User: The target is a bacterial MoaD/ThiS family protein.

Target sequence: MGVRFQPVGLLKSYCRDLMDPDGSIPLAGREGDTLEVVCRDLGLPVKMISLFLVNGLPQNRTYCLRAGDLVKCVALIGGG

Starting antibody Fv: VH: EVQLVQSGAEVKKPGASVKVSCKASGYTFTNTRIHWVRQAPGQGLEWMGRIVPRNGNTNYAQKFQGRVTMTRDTSISTAYMELSRLRSDDTAVYYCARAISEYWGQGTLVTVSS VL: QSVLTQPPSVSEAPRQRVTISCSGSSSNTEFLPVHWYQQLPGKAPKLLIYYNDDRPAGVSDRFSGSKSGTSASLAISGLQSEDEADYYCAAQDIRLGSYVFGGGTKLTVL

Model: All structures and binding effects discussed here come from computational prediction rather than measurement.

User: Numbering sequentially along the heavy chain (HC) and light chain (LC), the first round concerns HC Glu102 in CDR-H3, which has no steady contact with the target. So if I introduce HC E102D, does predicted binding go down?

Model: Yes, it drops, and the variant cannot be placed on the target with confidence. Aspartate keeps the charge on a shorter side chain, and the contacts do not explain why that matters. The starting design remains the parent sequence.

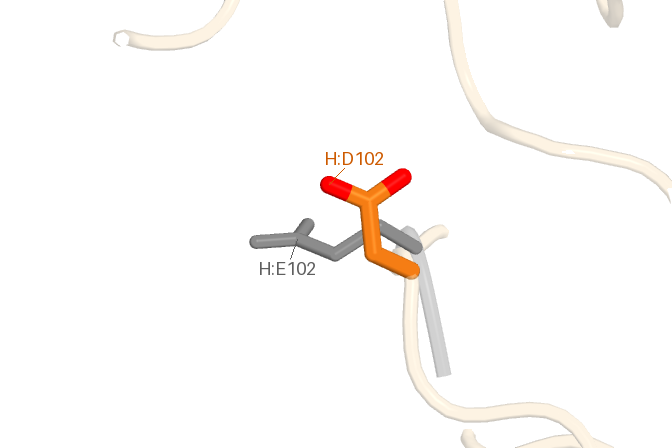
HC E102D laid onto the parent's pose, with the old side chain gray and the new one orange; target residues, blue in these close-ups, are too distant to appear. Here and below, any dashes link polar atoms that lie close in one sampled model; the text follows the consensus of the predictions, so the two can differ.

User: In CDR-H2, HC Arg50 lies against target Asp17 in a salt bridge, and HC Asn55 hydrogen-bonds to that residue's backbone. Is the interaction likely to be reinforced by HC R50K+N55Y?

Model: No, it is predicted to be left about as is, so the parent stays. HC Lys50 keeps the salt bridge. HC Tyr55 gives up target Asp17 to lie along Leu18, Met19 and Asp20, hydrogen-bonding to Asp20. Meanwhile HC Arg54 loses its bonds to target Leu18 and Asp20 and gains one to the Pro26 backbone. Gains and losses may cancel.

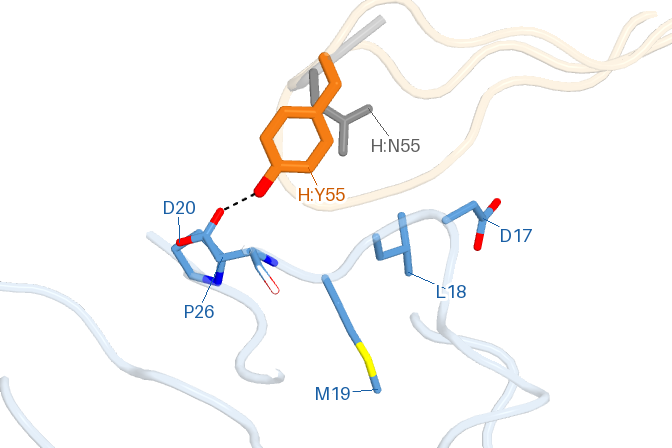
HC N55Y with target Asp17, Leu18, Met19, Asp20 and Pro26.

User: HC Arg54 hydrogen-bonds to the target's Leu18 backbone, pairs with Asp20 and rests on Pro26. Is the HC R54W variant a weaker or stronger partner?

Model: Weaker, the prediction suggests, so it is set aside. No reliable binding arrangement emerges. The bulky indole may be unable to cover target Pro26 while also offering hydrogen bonds to Leu18 and Asp20.

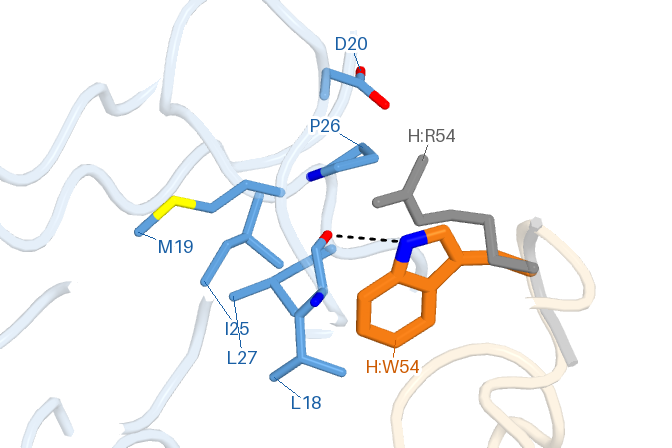
HC R54W with target Leu18, Met19, Asp20, Ile25, Pro26 and Leu27.

User: LC Asp54 in CDR-L2 forms a salt bridge with target Lys47. If I introduce LC D54N, does binding go down?

Model: Yes, it is predicted to drop, with the complex left uncertain, and the parent is unchanged. Asparagine is nearly the same shape but neutral, so the negative charge is probably what this basic patch of the target needs.

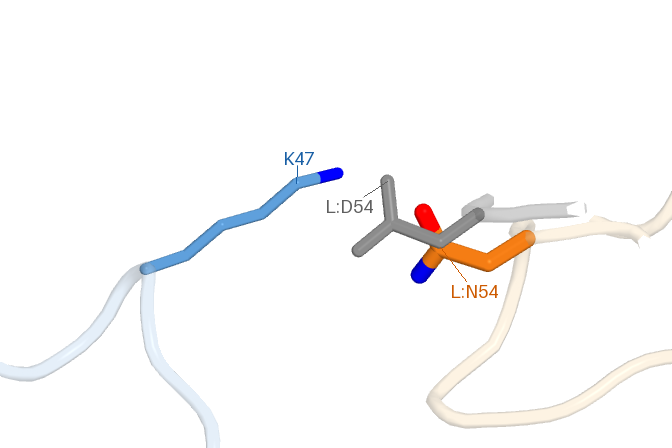
LC D54N with target Lys47.

User: Back at HC Arg50 and its salt bridge to target Asp17, is the interaction likely to be reinforced by HC R50H?

Model: No, it is likely left as is in the model, and the parent stays. HC His50 makes a hydrogen bond to target Asp17 instead. The salt bridge seems dispensable, perhaps because HC Arg33 also pairs with that aspartate.

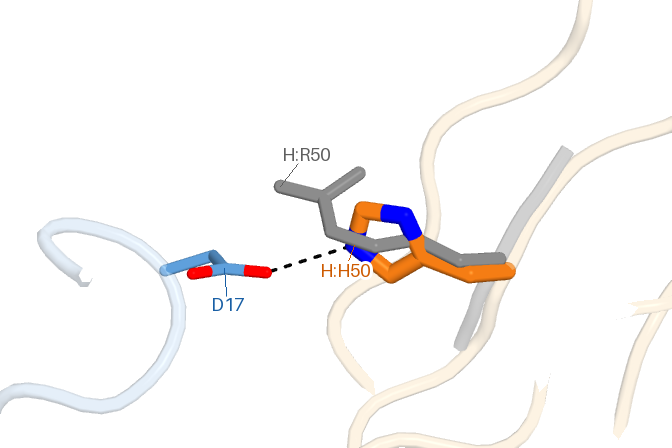
HC R50H with target Asp17.

User: LC Asn28 in CDR-L1 makes no lasting contact with the target. Is the LC N28D variant a weaker or stronger partner?

Model: Stronger, by prediction, and it becomes the parent sequence. LC Asp28 does not reach the target either. Elsewhere, LC Ile94 takes over from LC Pro33 against target Tyr14, while HC Asn57 and LC Tyr51 lose hydrogen bonds to the backbones of target Asp17 and Leu44, respectively. These shifts do not clearly explain the gain, which may be indirect.

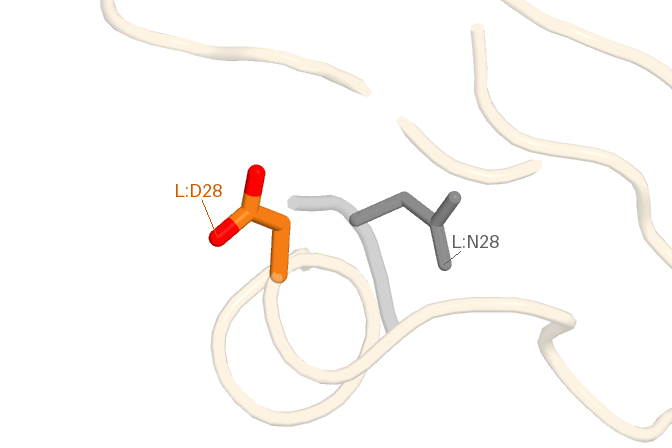
LC N28D, with the old binder laid onto the new pose and no target residue near enough to draw.

User: HC Arg33 in CDR-H1 hydrogen-bonds to the target's Tyr14 and Leu42 backbones, lies against Asp17 and Leu18, and shares the pairing to Asp17 with HC Arg50. LC Asp54 now bridges to target Arg40 and touches Lys47, and LC Ile94 covers target Ser13 and Tyr14. If I introduce HC R33M+R50K with LC D54M+I94N, does binding go down?

Model: Yes, predicted binding drops sharply, no dependable complex is found, and all four are discarded. Methionine can reproduce neither the hydrogen bonds and charge of HC Arg33 nor the charge of LC Asp54. Those are plausible causes, but this round cannot separate the replacements.

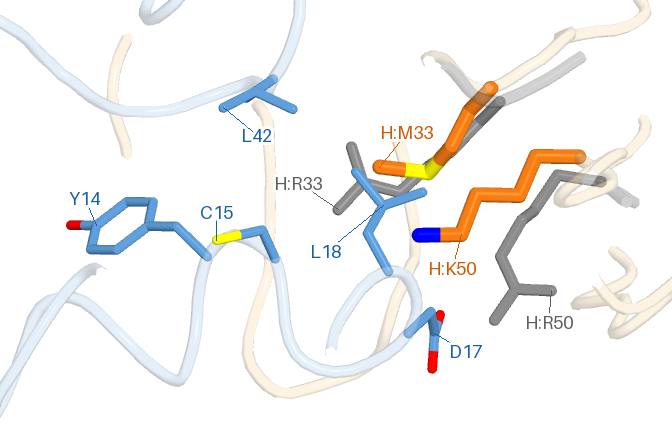
HC R33M and R50K with target Tyr14, Cys15, Asp17, Leu18 and Leu42.

User: Beside that same HC Arg33, HC Thr28 hydrogen-bonds to the target's Ala28 backbone and HC Thr32 sits against target Asp41. LC Tyr51 covers target Tyr14, Gly43 and Pro45, bonding to the Gly43 backbone. Is the interaction likely to be reinforced by HC T28S+T32I+R33F with LC Y51Q?

Model: No, it is predicted to be severely undermined, with no trustworthy placement, so the parent stands. Phenylalanine cannot supply the polar bonds of HC Arg33, and glutamine lacks the flat ring of LC Tyr51. Losing HC Arg33 is common to both large drops, which makes it a suspect without proving the case.

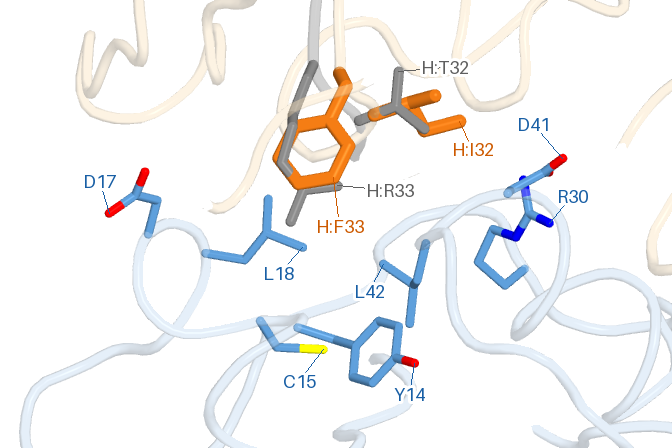
HC R33F and T32I with target Tyr14, Cys15, Asp17, Leu18, Arg30, Asp41 and Leu42.

User: LC Phe31 in CDR-L1 has no steady target contact, while LC Ile94 in CDR-L3 rests on target Ser13 and Tyr14. Is the LC F31H+I94T variant a weaker or stronger partner?

Model: Apparently neither, going by the prediction, and the parent is kept. LC His31 stays clear of the target, and LC Thr94 retains only Tyr14. HC Glu102 gains a salt bridge to target Arg40, and LC Tyr50 meets target Leu44. Threonine, branched like isoleucine, seems an adequate smaller substitute.

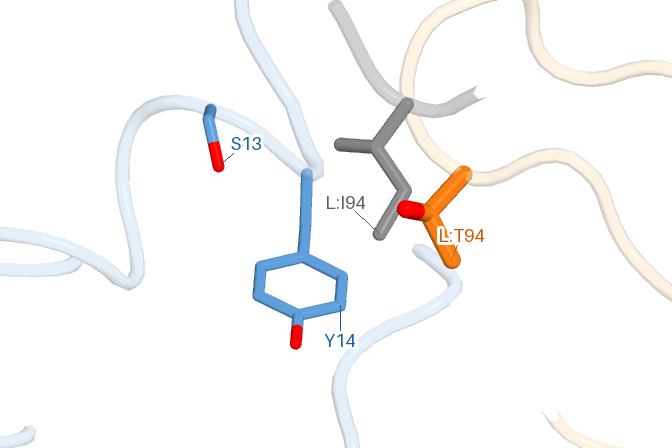
LC I94T with target Ser13 and Tyr14.

User: HC Thr32 touches target Asp41, and HC Arg98 in CDR-H3 forms a salt bridge with it. HC Arg54 engages target Leu18, Asp20 and Pro26, whereas LC Arg55 holds no contact. If I introduce HC T32Y+R54S+R98V with LC R55D, does binding go down?

Model: Yes, it falls steeply in the prediction, the binding mode is unresolved, and none is carried forward. Valine cannot pair with target Asp41, tyrosine may crowd that spot, and serine is probably too short to do the work of HC Arg54. Any of these could contribute.

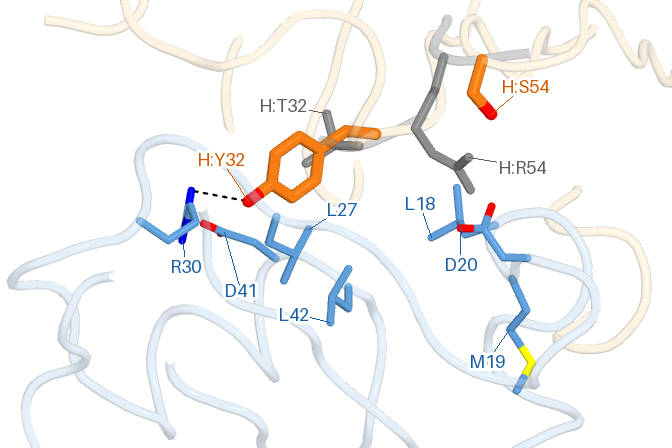
HC T32Y and R54S with target Leu18, Met19, Asp20, Leu27, Arg30, Asp41 and Leu42.

User: HC Thr32 and HC Arg54 have those same contacts, LC Pro33 is now off the target, and LC Ile94 lies on target Ser13 and Tyr14. Is the interaction likely to be reinforced by HC T32V+R54Y with LC P33L+I94T?

Model: Yes, it is predicted to be greatly reinforced, and all four enter the parent sequence. HC Val32 stays against target Asp41. HC Tyr54 lies across target Leu18, Asp20 and Pro26, hydrogen-bonding to Asp20 and the Leu18 backbone. LC Leu33 reaches target Tyr14 and Pro45, and LC Thr94 keeps Tyr14. HC Thr28 and HC Asn31 move their hydrogen bonds from target Ala28 to Gly29 and Arg30, respectively, and HC Asn57 regains the Asp17 backbone.

Tyrosine's ring and hydroxyl may combine packing and polar bonding in a way tryptophan cannot, while leucine adds nonpolar contact. No single replacement can be credited, though.

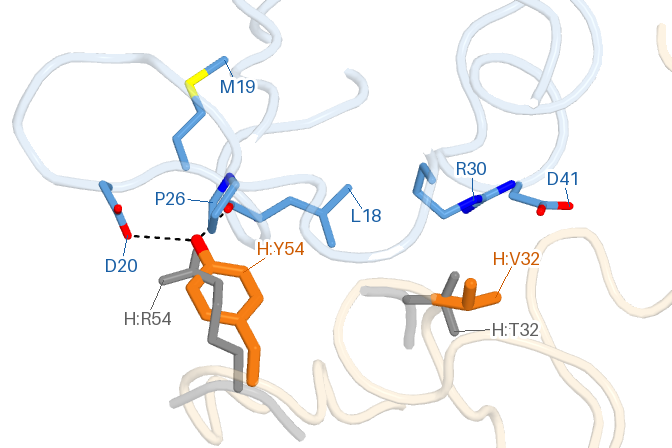
HC R54Y and T32V with target Leu18, Met19, Asp20, Pro26, Arg30 and Asp41.

User: HC Asn55 still hydrogen-bonds to the target's Asp17 backbone. On this parent, is the HC N55Y variant a weaker or stronger partner?

Model: Weaker, it appears from the model, so asparagine stays. HC Tyr55 spreads over target Leu18, Met19 and Asp20, bonding to Leu18 and Asp20, but HC Tyr54 loses its bond to the Leu18 backbone. HC Thr28 and HC Asn31 also let go of target Gly29 and Arg30. As in the second round, tyrosine here seems to compete with its neighbor for the same stretch of target.

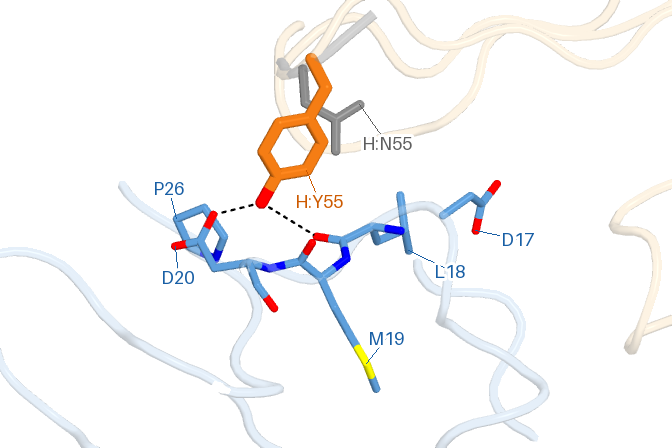
HC N55Y beside target Asp17, Leu18, Met19, Asp20 and Pro26.

User: HC Glu102, LC Phe31, and the CDR-L3 residues LC Gln92 and LC Tyr99 all lack steady target contacts. If I introduce HC E102D with LC F31H+Q92H+Y99W, does binding go down?

Model: No, it is predicted to go up, and this becomes the parent. LC His92 grazes target Tyr14 and LC Thr94 picks up target Ser13, while LC His31 and LC Trp99 make no stable contact. HC Asp102 sits near target Asp41, normally an unfavorable meeting of like charges. The contacts explain little here. Since HC E102D alone lowers predicted binding in the starting design, it may just be riding along.

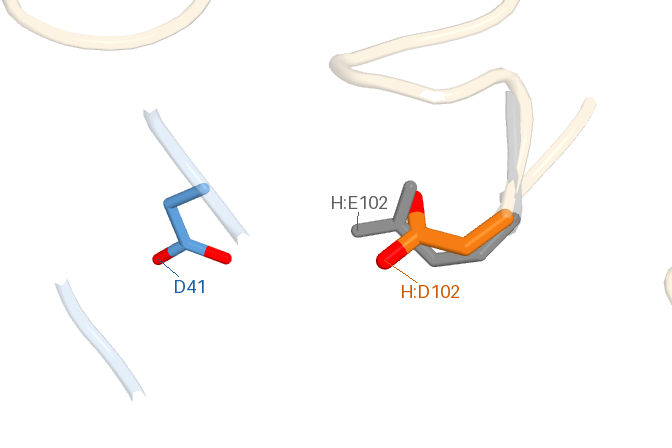
HC E102D with target Asp41.

User: HC Arg50 still pairs with target Asp17, and HC Ser101 in CDR-H3 has no regular contact. Is the interaction likely to be reinforced by HC R50T+S101P?

Model: Yes, likely reinforced according to the model, and both join the parent. HC Thr50 only brushes target Asp17, and HC Pro101 stays off the target. HC Ile100 now meets target Arg40, and LC Tyr51 hydrogen-bonds to the target's Gly43 and Leu44 backbones. HC Arg33 lies less closely against Asp17 but keeps its salt bridge. Proline may stiffen the loop helpfully, although its effect is not isolated. HC position 50 again seems not to need a charge.

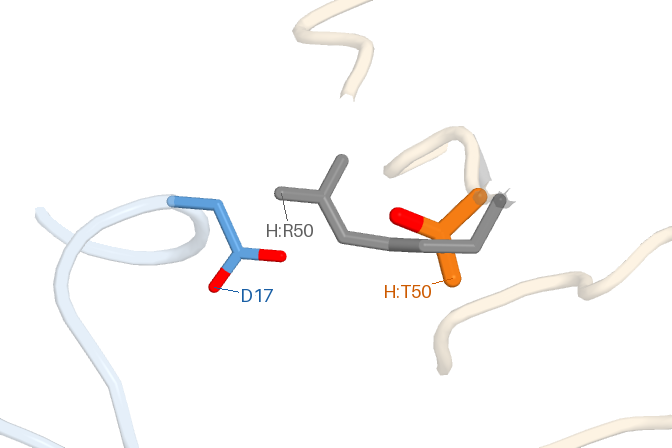
HC R50T with target Asp17.

User: In CDR-H2, HC Asn57 hydrogen-bonds to the target's Asp17 backbone, and HC Asn59 is only just in contact with that residue. Is the HC N57R+N59K variant a weaker or stronger partner?

Model: Apparently neither, as modelled, so the parent stays. HC Arg57 bonds to the backbones of target Asp17 and Met19, while HC Lys59 has no lasting contact. Neither forms a salt bridge, which may be why extra positive charge brings no clear gain.

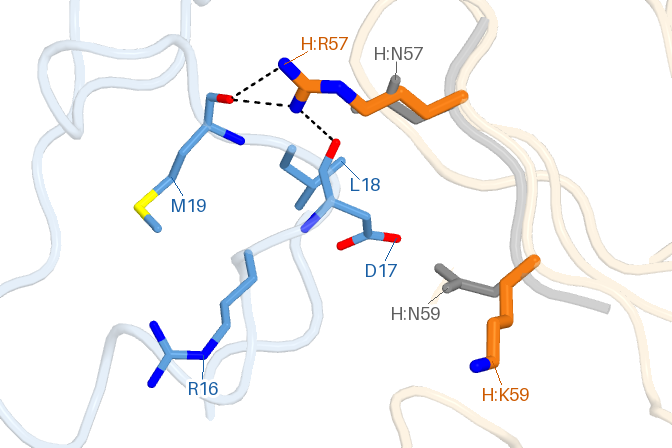
HC N57R and N59K with target Arg16, Asp17, Leu18 and Met19.

User: Which design comes out best overall?

Model: The parent from round fourteen, which has a confidently modelled interface and is predicted to bind far better than the start. It carries HC T32V+R50T+R54Y+S101P+E102D and LC N28D+F31H+P33L+Q92H+I94T+Y99W.

Final sequence: VH: EVQLVQSGAEVKKPGASVKVSCKASGYTFTNVRIHWVRQAPGQGLEWMGTIVPYNGNTNYAQKFQGRVTMTRDTSISTAYMELSRLRSDDTAVYYCARAIPDYWGQGTLVTVSS VL: QSVLTQPPSVSEAPRQRVTISCSGSSSDTEHLLVHWYQQLPGKAPKLLIYYNDDRPAGVSDRFSGSKSGTSASLAISGLQSEDEADYYCAAHDTRLGSWVFGGGTKLTVL

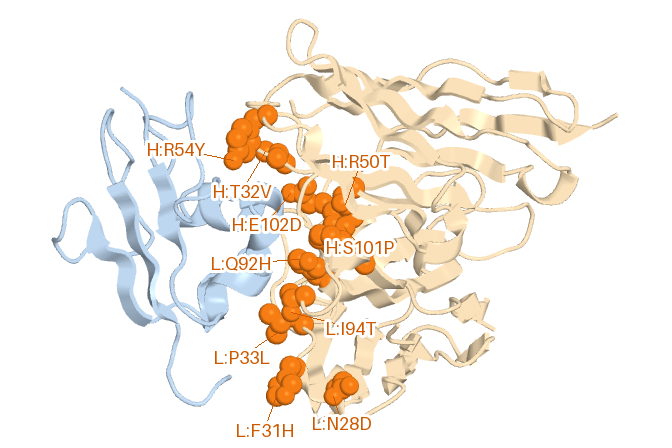
The whole final complex, with the target pale blue, the binder pale orange and side chains that differ from the start as orange spheres.

User: What does this target want from a binder?

Model: The predictions favor complementary charges at a few specific places. HC Arg33 pairs with target Asp17 and bonds to the Tyr14 and Leu42 backbones, HC Arg98 pairs with target Asp41, and LC Asp53 and LC Asp54 meet target Lys47. Of these, only LC Asp54 is tested alone.

Around them, the predictions favor tyrosine at HC 54, over target Leu18 and Pro26 and bonded to Asp20, and tyrosine at LC 51, along target Gly43 to Pro45. Compact residues suit HC 32 beside target Asp41 and LC 94 beside target Tyr14. Leucine at LC 33 covers target Pro45, and asparagine at HC 55 holds the target's Asp17 backbone. HC 50 is permissive.

They argue against tryptophan at HC 54, a second tyrosine at HC 55 and removing the charge at LC 54. Less directly, they also disfavor nonpolar replacements for HC Arg33 or HC Arg98.